The target was an ABC transporter ATP-binding protein from Bacillaceae.

Target sequence: MLIKELNKLLKVHHLSKKLDENEILKNLDFQIEQGKITGLIGRNGAGKTTLLRTIVGILSPDEGSILIDDVDLNKSPISRRQIAFMSDSTNSIKQYTVNELITIYENSYPNFNKYKFIESLNKYNLPNTSLRKYSKGMKTLIYLLLTFSTGAKYVILDEPTNGLDPVVKRTVLQLIIEYASSNSVGVLISSHHLAELEKIIDQYLFMKDGRINSISTMEESTSQYYKLQVAFENGLPKQFEDDPSISVFSKTGKVAIIIINGNKNEYIKRMENEKPLLIEELPLTLEDLFFINDGGELYV

Starting minibinder sequence: MIDLLDQGKKALEEFVKELGLKESEKDKIMIIFLTLPDGDNPVLLFYKKEGDKIHQGTLDRKTGEITQKIY

Modelled complex:
Amino acid sequence: MLIKELNKLLKVHHLSKKLDENEILKNLDFQIEQGKITGLIGRNGAGKTTLLRTIVGILSPDEGSILIDDVDLNKSPISRRQIAFMSDSTNSIKQYTVNELITIYENSYPNFNKYKFIESLNKYNLPNTSLRKYSKGMKTLIYLLLTFSTGAKYVILDEPTNGLDPVVKRTVLQLIIEYASSNSVGVLISSHHLAELEKIIDQYLFMKDGRINSISTMEESTSQYYKLQVAFENGLPKQFEDDPSISVFSKTGKVAIIIINGNKNEYIKRMENEKPLLIEELPLTLEDLFFINDGGELYV
Amino acid sequence: MIDLLDQGKKALEEFVKELGLKESEKDKIMIIFLTLPDGDNPVLLFYKKEGDKIHQGTLDRKTGEITQKIY
């Protein structure tokens, strides 16, 4: 791997931010890679919106910096063209025609790709008309296409699937995957719908109380955590219930669903010594990982 | 260091005043955050459609100057 390829990053470096004397962002460090999709996960009030606004430049950090390909944005402000943002509302775009939006984006983003944007409109059957005539799903699709047509290397998406029916959500998610991969765009996406994020993300960031508590890939997590459905005649043995490496996701009578942090074969062997009625490995989900990270509370 | 929200809020209010917009119309203003091609000046761009014209307000975040253009 060439050193050049390792420098294709948006890096958040020691980022802190206070609002009204409350520290909202607390010395954050992470990075997102061009061509990869990073999910930002956390409860309301964790600081997600403040983080996204700070990366975009709406807010100025109190400490720390944002770097694109090792270039600090405070030292080279022109690099901010490499970040495009889609907010969680379409109210700002709904009064325009498609041609008016093209004019706005061409005047705002020097690298706006009008040709490919129009080609994409045809692909998604988005008519050249007033956005007042668009459904909510169509407004979301065109906003997403505008954002990805800016020529930015990094795209920040705030709740882009919120309020959409399942068919439109799938179309939005497929579009994000396509543009991240084929156009080598790094994506930072926030969503409170873990099942939809799980399908598309390469990396996840768990945010709690203004901190990034966990940074991992789905691949790394599936090599570290194992979800088991187990059953014992007298319920889950106390040695496993009290084990700090075992998170008990649920218990119902003789059956428990647990998540093990550690050596799967070692734990299965220990459980076999207790004469189990069943040991079955289940697929690990992003909800399971959030449960572990959030101290045993379900993400609802 | 100047808080971007405060400077941006002031610029938005001036854009609203110059166009004679109601408070209920603020959420219809498109805001784009970027740095223009000629270098050091980060800008906020404000867009609002009035009739058949698109009004662009530009806040130069370095100088605090607000300019307008119509399309």

Every structure and binding outcome here was predicted by a computer model, and none was measured.

The first variant carried Y47D, and its predicted affinity was far lower than the starting design's. On the binder's second strand, Y47 had rested against target I104 and hydrogen-bonded to target S108, while its backbone bonded to target Y96. With aspartate there, the model found no reliable placement for the binder. A short, charged side chain probably could not replace the ring's reach and nonpolar surface.

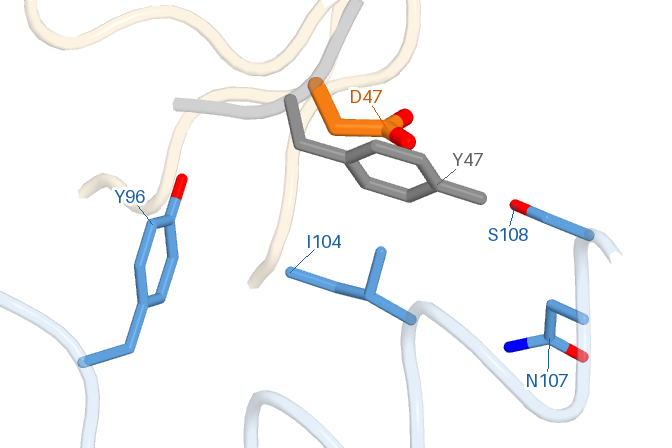
Y47D is shown beside target Y96, I104, N107 and S108, with the old side chain gray, the new one orange and target residues blue. Each close-up shows one of several predicted models, with close polar atoms joined by dashes; the discussion ignores those that don't recur across predictions.

Together, F33I and P37S were predicted to diminish binding. On the binder's first strand, position 33 shifted from target V56 to I58. In the following loop, P37 had made a backbone hydrogen bond to target R81, which serine only grazed. Losing that bond may have mattered, but the two edits could not be judged separately.

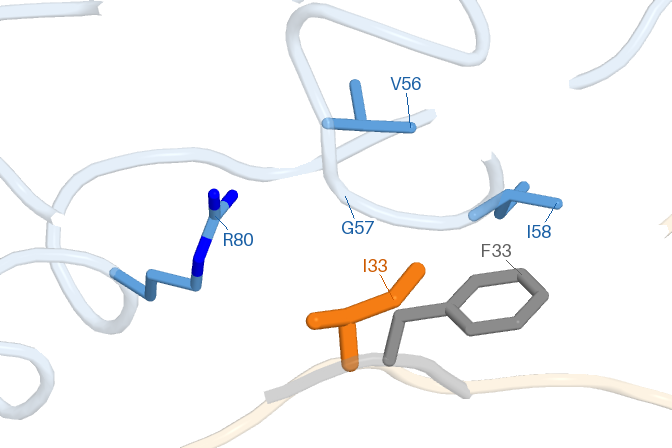
F33I is shown with target V56, G57, I58 and R80.

With M30E, predicted affinity fell sharply. This first-strand methionine had nestled among target I93, Y96 and I104, and the glutamate variant gave no convincing complex. That patch was largely hydrophobic, so the likely cost was pulling a charge out of water with little to compensate.

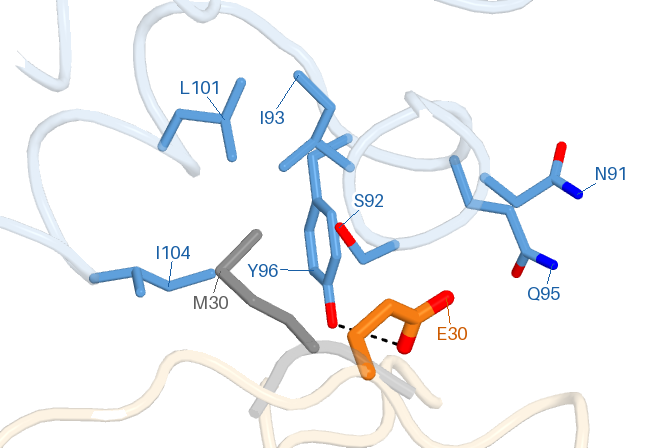
M30E is shown among target residues including I93, Y96, L101 and I104.

K49V, on the second strand, was also predicted to diminish binding greatly. The lysine had lain along target Q95, Y96 and E100 and formed a salt bridge with that glutamate. Valine offered neither the length nor the positive charge, which may explain why its binding mode was left uncertain.

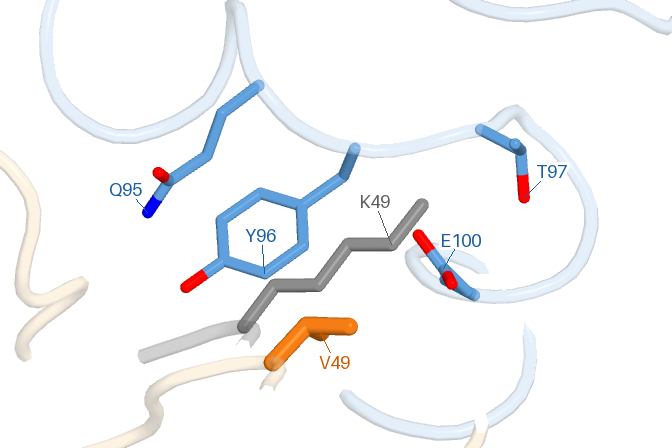
K49V is shown with target Q95, Y96, T97 and E100.

The next variant paired D27Y with K49L, and predicted affinity was much lower. Binder D27, in the second helix, had hydrogen-bonded to target N91, and leucine could not reproduce the lysine's salt bridge to target E100. No dependable structure emerged, so the tyrosine's share of the loss remained unknown.

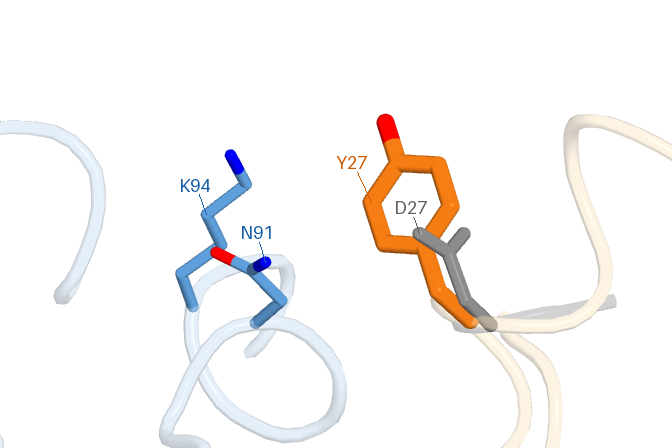
D27Y is shown beside target N91 and K94.

I54K lowered predicted affinity. From the binder's third strand, the isoleucine had pressed against target Y96, E100 and I104. You might expect a lysine to pair with that glutamate, but the model could not settle on a bound arrangement. Nonpolar packing seemed to suit this spot better, and the starting design remained the running best.

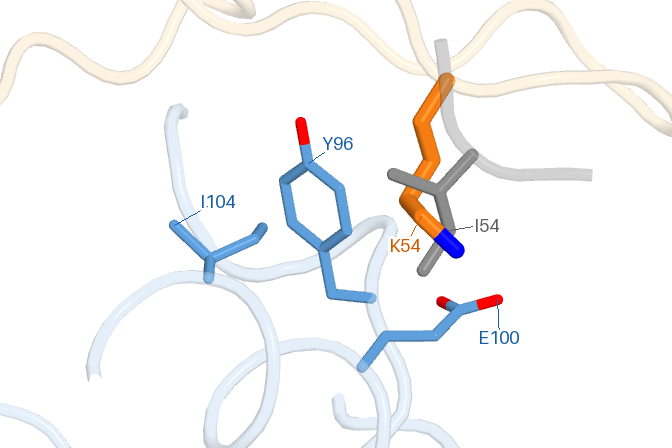
I54K is shown with target Y96, E100 and I104.

F33A was predicted to boost binding, and it became the running best. Alanine still touched target V56, as the phenylalanine had. Elsewhere, binder K49 gained a hydrogen bond to the backbone of target Q95, while binder T35 lost its bonds to target P77 and R81. Removing the bulky ring may have let the binder settle more comfortably, though these mixed changes did not clearly explain the gain.

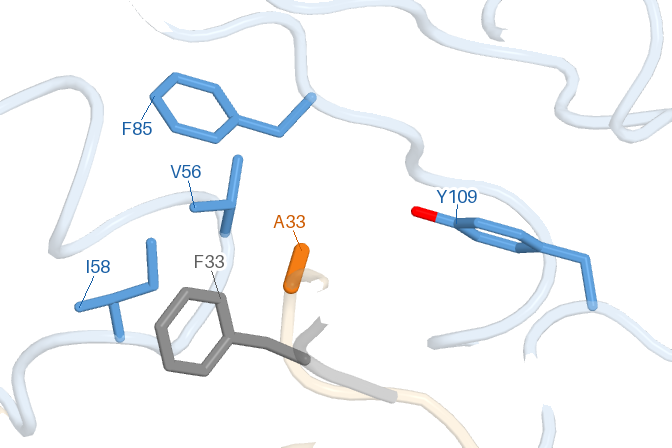
F33A is shown with target V56, I58, F85 and Y109.

Adding I31V and Y47R to that design left predicted affinity essentially unchanged, so neither was kept. On the first strand, the smaller valine nearly lost touch with target I58. Arginine preserved the tyrosine's packing on target I104 and its hydrogen bond to target S108, plausibly because it too had a nonpolar stretch ending in a polar tip. Other changes ran both ways: binder T35 recovered its bonds, for example, while binder Y71 lost its bond to target N107.

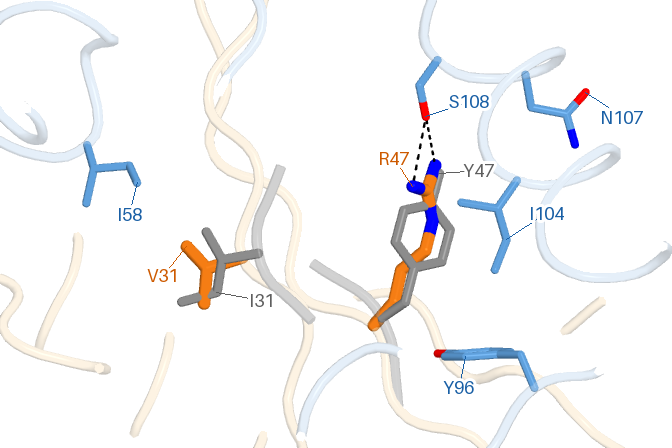
Y47R and I31V are shown with target I58, Y96, I104, N107 and S108.

For L36Y with Y47H, predicted affinity was far below that of the running best. In the binder's loop, L36 had leaned on target P77, I78 and R80. Tyrosine kept only the proline contact and a backbone bond to target R81. Binder H47 stayed against target I104 and made a backbone bond to target Y96, but lacked the bond to target S108. Either edit could have driven the drop.

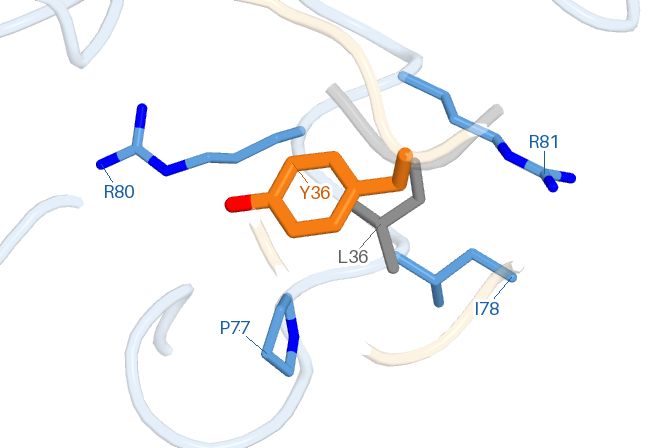
L36Y is shown with target P77, I78, R80 and R81.

I31K and P37V together were predicted to diminish binding severely. Binder I31 had packed against target I58, whereas the lysine found no lasting partner. Binder P37 had only brushed target R81, N107, S108 and P110, and valine brushed just the arginine. The lost hydrophobic contact was one possible cause, and a loop loosened by losing its proline was another.

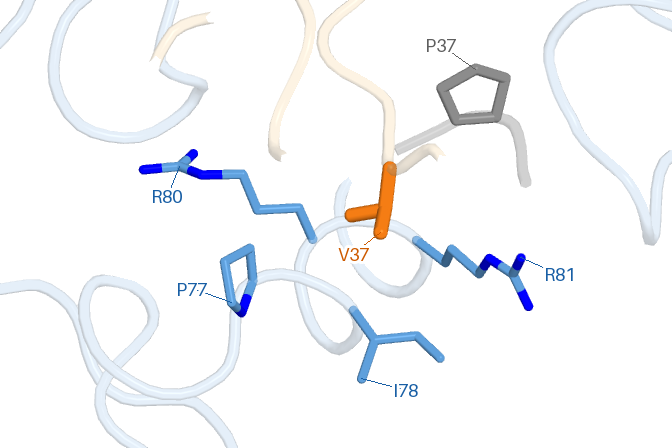
P37V is shown with target P77, I78, R80 and R81, with the old binder laid onto the new pose.

A variant combining V16F and K49F had much lower predicted affinity. Binder V16, in the first helix, had made no consistent contact with the target, while phenylalanine at 49 removed the charge that had paired with target E100. The binder could not be placed with confidence. This fitted the earlier replacements of that lysine, although the added bulk at 16 might also have disturbed the fold.

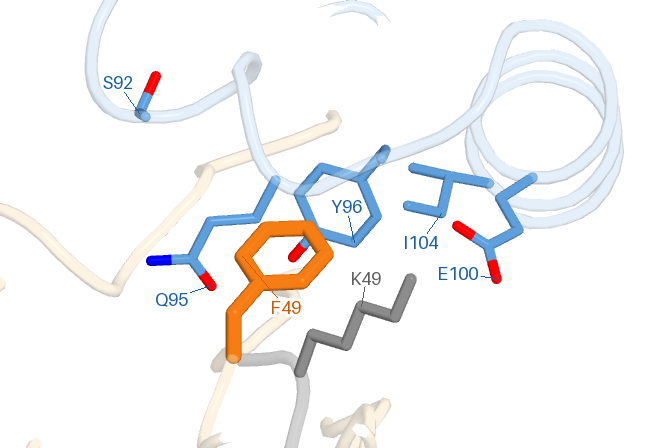
K49F is shown with target S92, Q95, Y96, E100 and I104, with the variant laid onto the earlier design's pose.

Predicted affinity was lower with M30D and Y47F. Binder position 30 traded its hydrophobic contacts with target I93, L101 and I104 for packing and a hydrogen bond with target Y96. Binder F47 still covered target I104 but had no hydroxyl for target S108. The bonds from binder D27 to target N91 and from binder L36 to target R81 also disappeared. Both edits removed plausibly useful chemistry, so neither could take the blame alone.

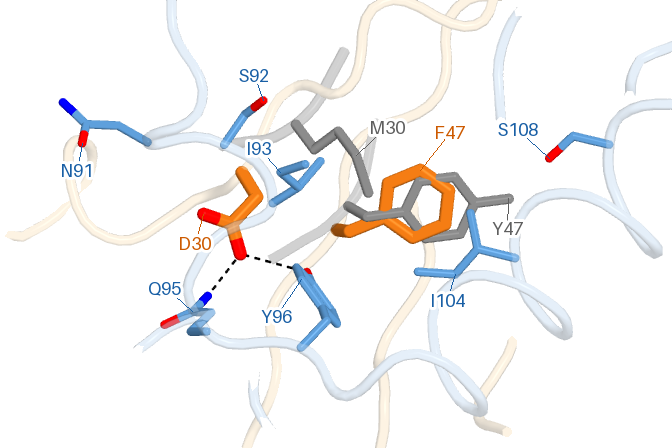
M30D and Y47F are shown with target residues including N91, I93, Y96, I104 and S108.

L5D was predicted to boost binding greatly, and it joined F33A in the running best. Near the binder's N-terminus, the leucine had held no stable target contact in the F33A design. Aspartate hydrogen-bonded to the backbone of target S60. Binder D3 also gained a salt bridge with target R53, and binder R61 bonded to the backbone of target I58. A small hydrogen-bond acceptor apparently helped anchor this whole edge of the interface.

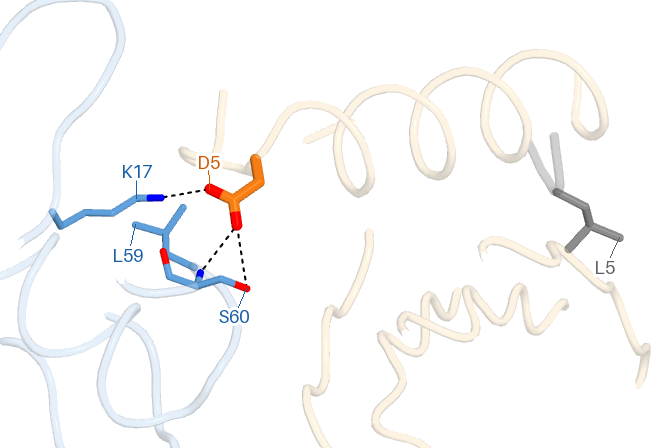
L5D is shown with target K17, L59 and S60, with the old binder laid onto the new pose.

With L34T and Y71L added, predicted affinity was higher, and both edits were kept. On the first strand, position 34 exchanged packing on target Y109 for a hydrogen bond to the backbone of target S108, something leucine's side chain could not make. The binder's C-terminal residue moved from target N107 onto the hydrophobic I104. Binder Y47 and Q56 gained bonds to target N107, though the salt bridge from binder D3 was lost. Each edit made chemical sense, but neither was tested alone.

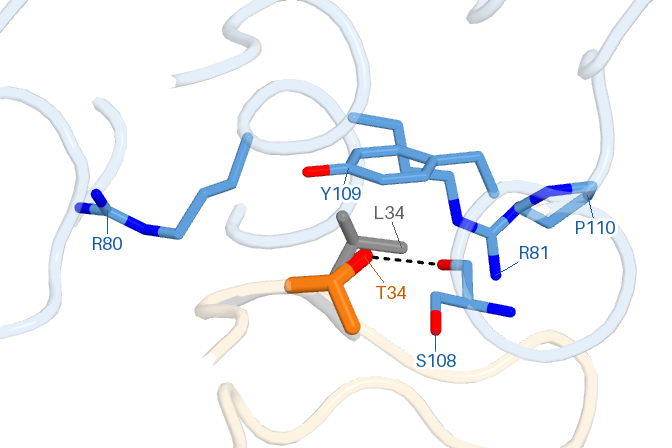
L34T is shown with target R80, R81, S108, Y109 and P110.

That variant was the best overall, carrying L5D, F33A, L34T and Y71L, and its predicted affinity was far higher than the start's.

Final sequence: MIDLDDQGKKALEEFVKELGLKESEKDKIMIIATTLPDGDNPVLLFYKKEGDKIHQGTLDRKTGEITQKIL

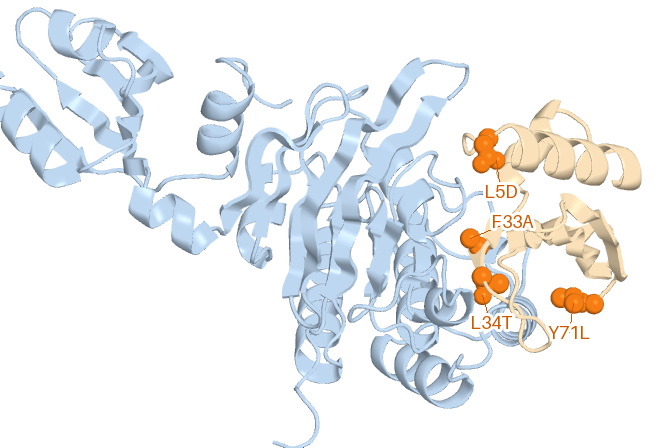
The whole final complex is shown with the target pale blue, the binder pale orange and the side chains that differ from the start as orange spheres.

So what did this target want from a binder? The predictions favored nonpolar side chains at binder positions 30 and 54, covering the patch around target Y96 and I104, with lysine at binder 49 reaching target E100. At binder 47 they favored a long side chain able both to pack on target I104 and to bond to target S108. Tyrosine did this, and arginine appeared tolerable in a paired edit.

Around that core, the predictions favored aspartate at binder 5, which in the final model bonded to target S60 and formed a salt bridge with target K17, and a small alanine at binder 33. Threonine at binder 34 and leucine at 71 were favored as a pair. The clearest things to avoid in the binder were acidic residues at 30 or 47, lysine at 54 and hydrophobic replacements for K49. Changes to binder D27, L36 and P37, and a charge at 31, also looked risky, but they were only ever tested alongside other edits.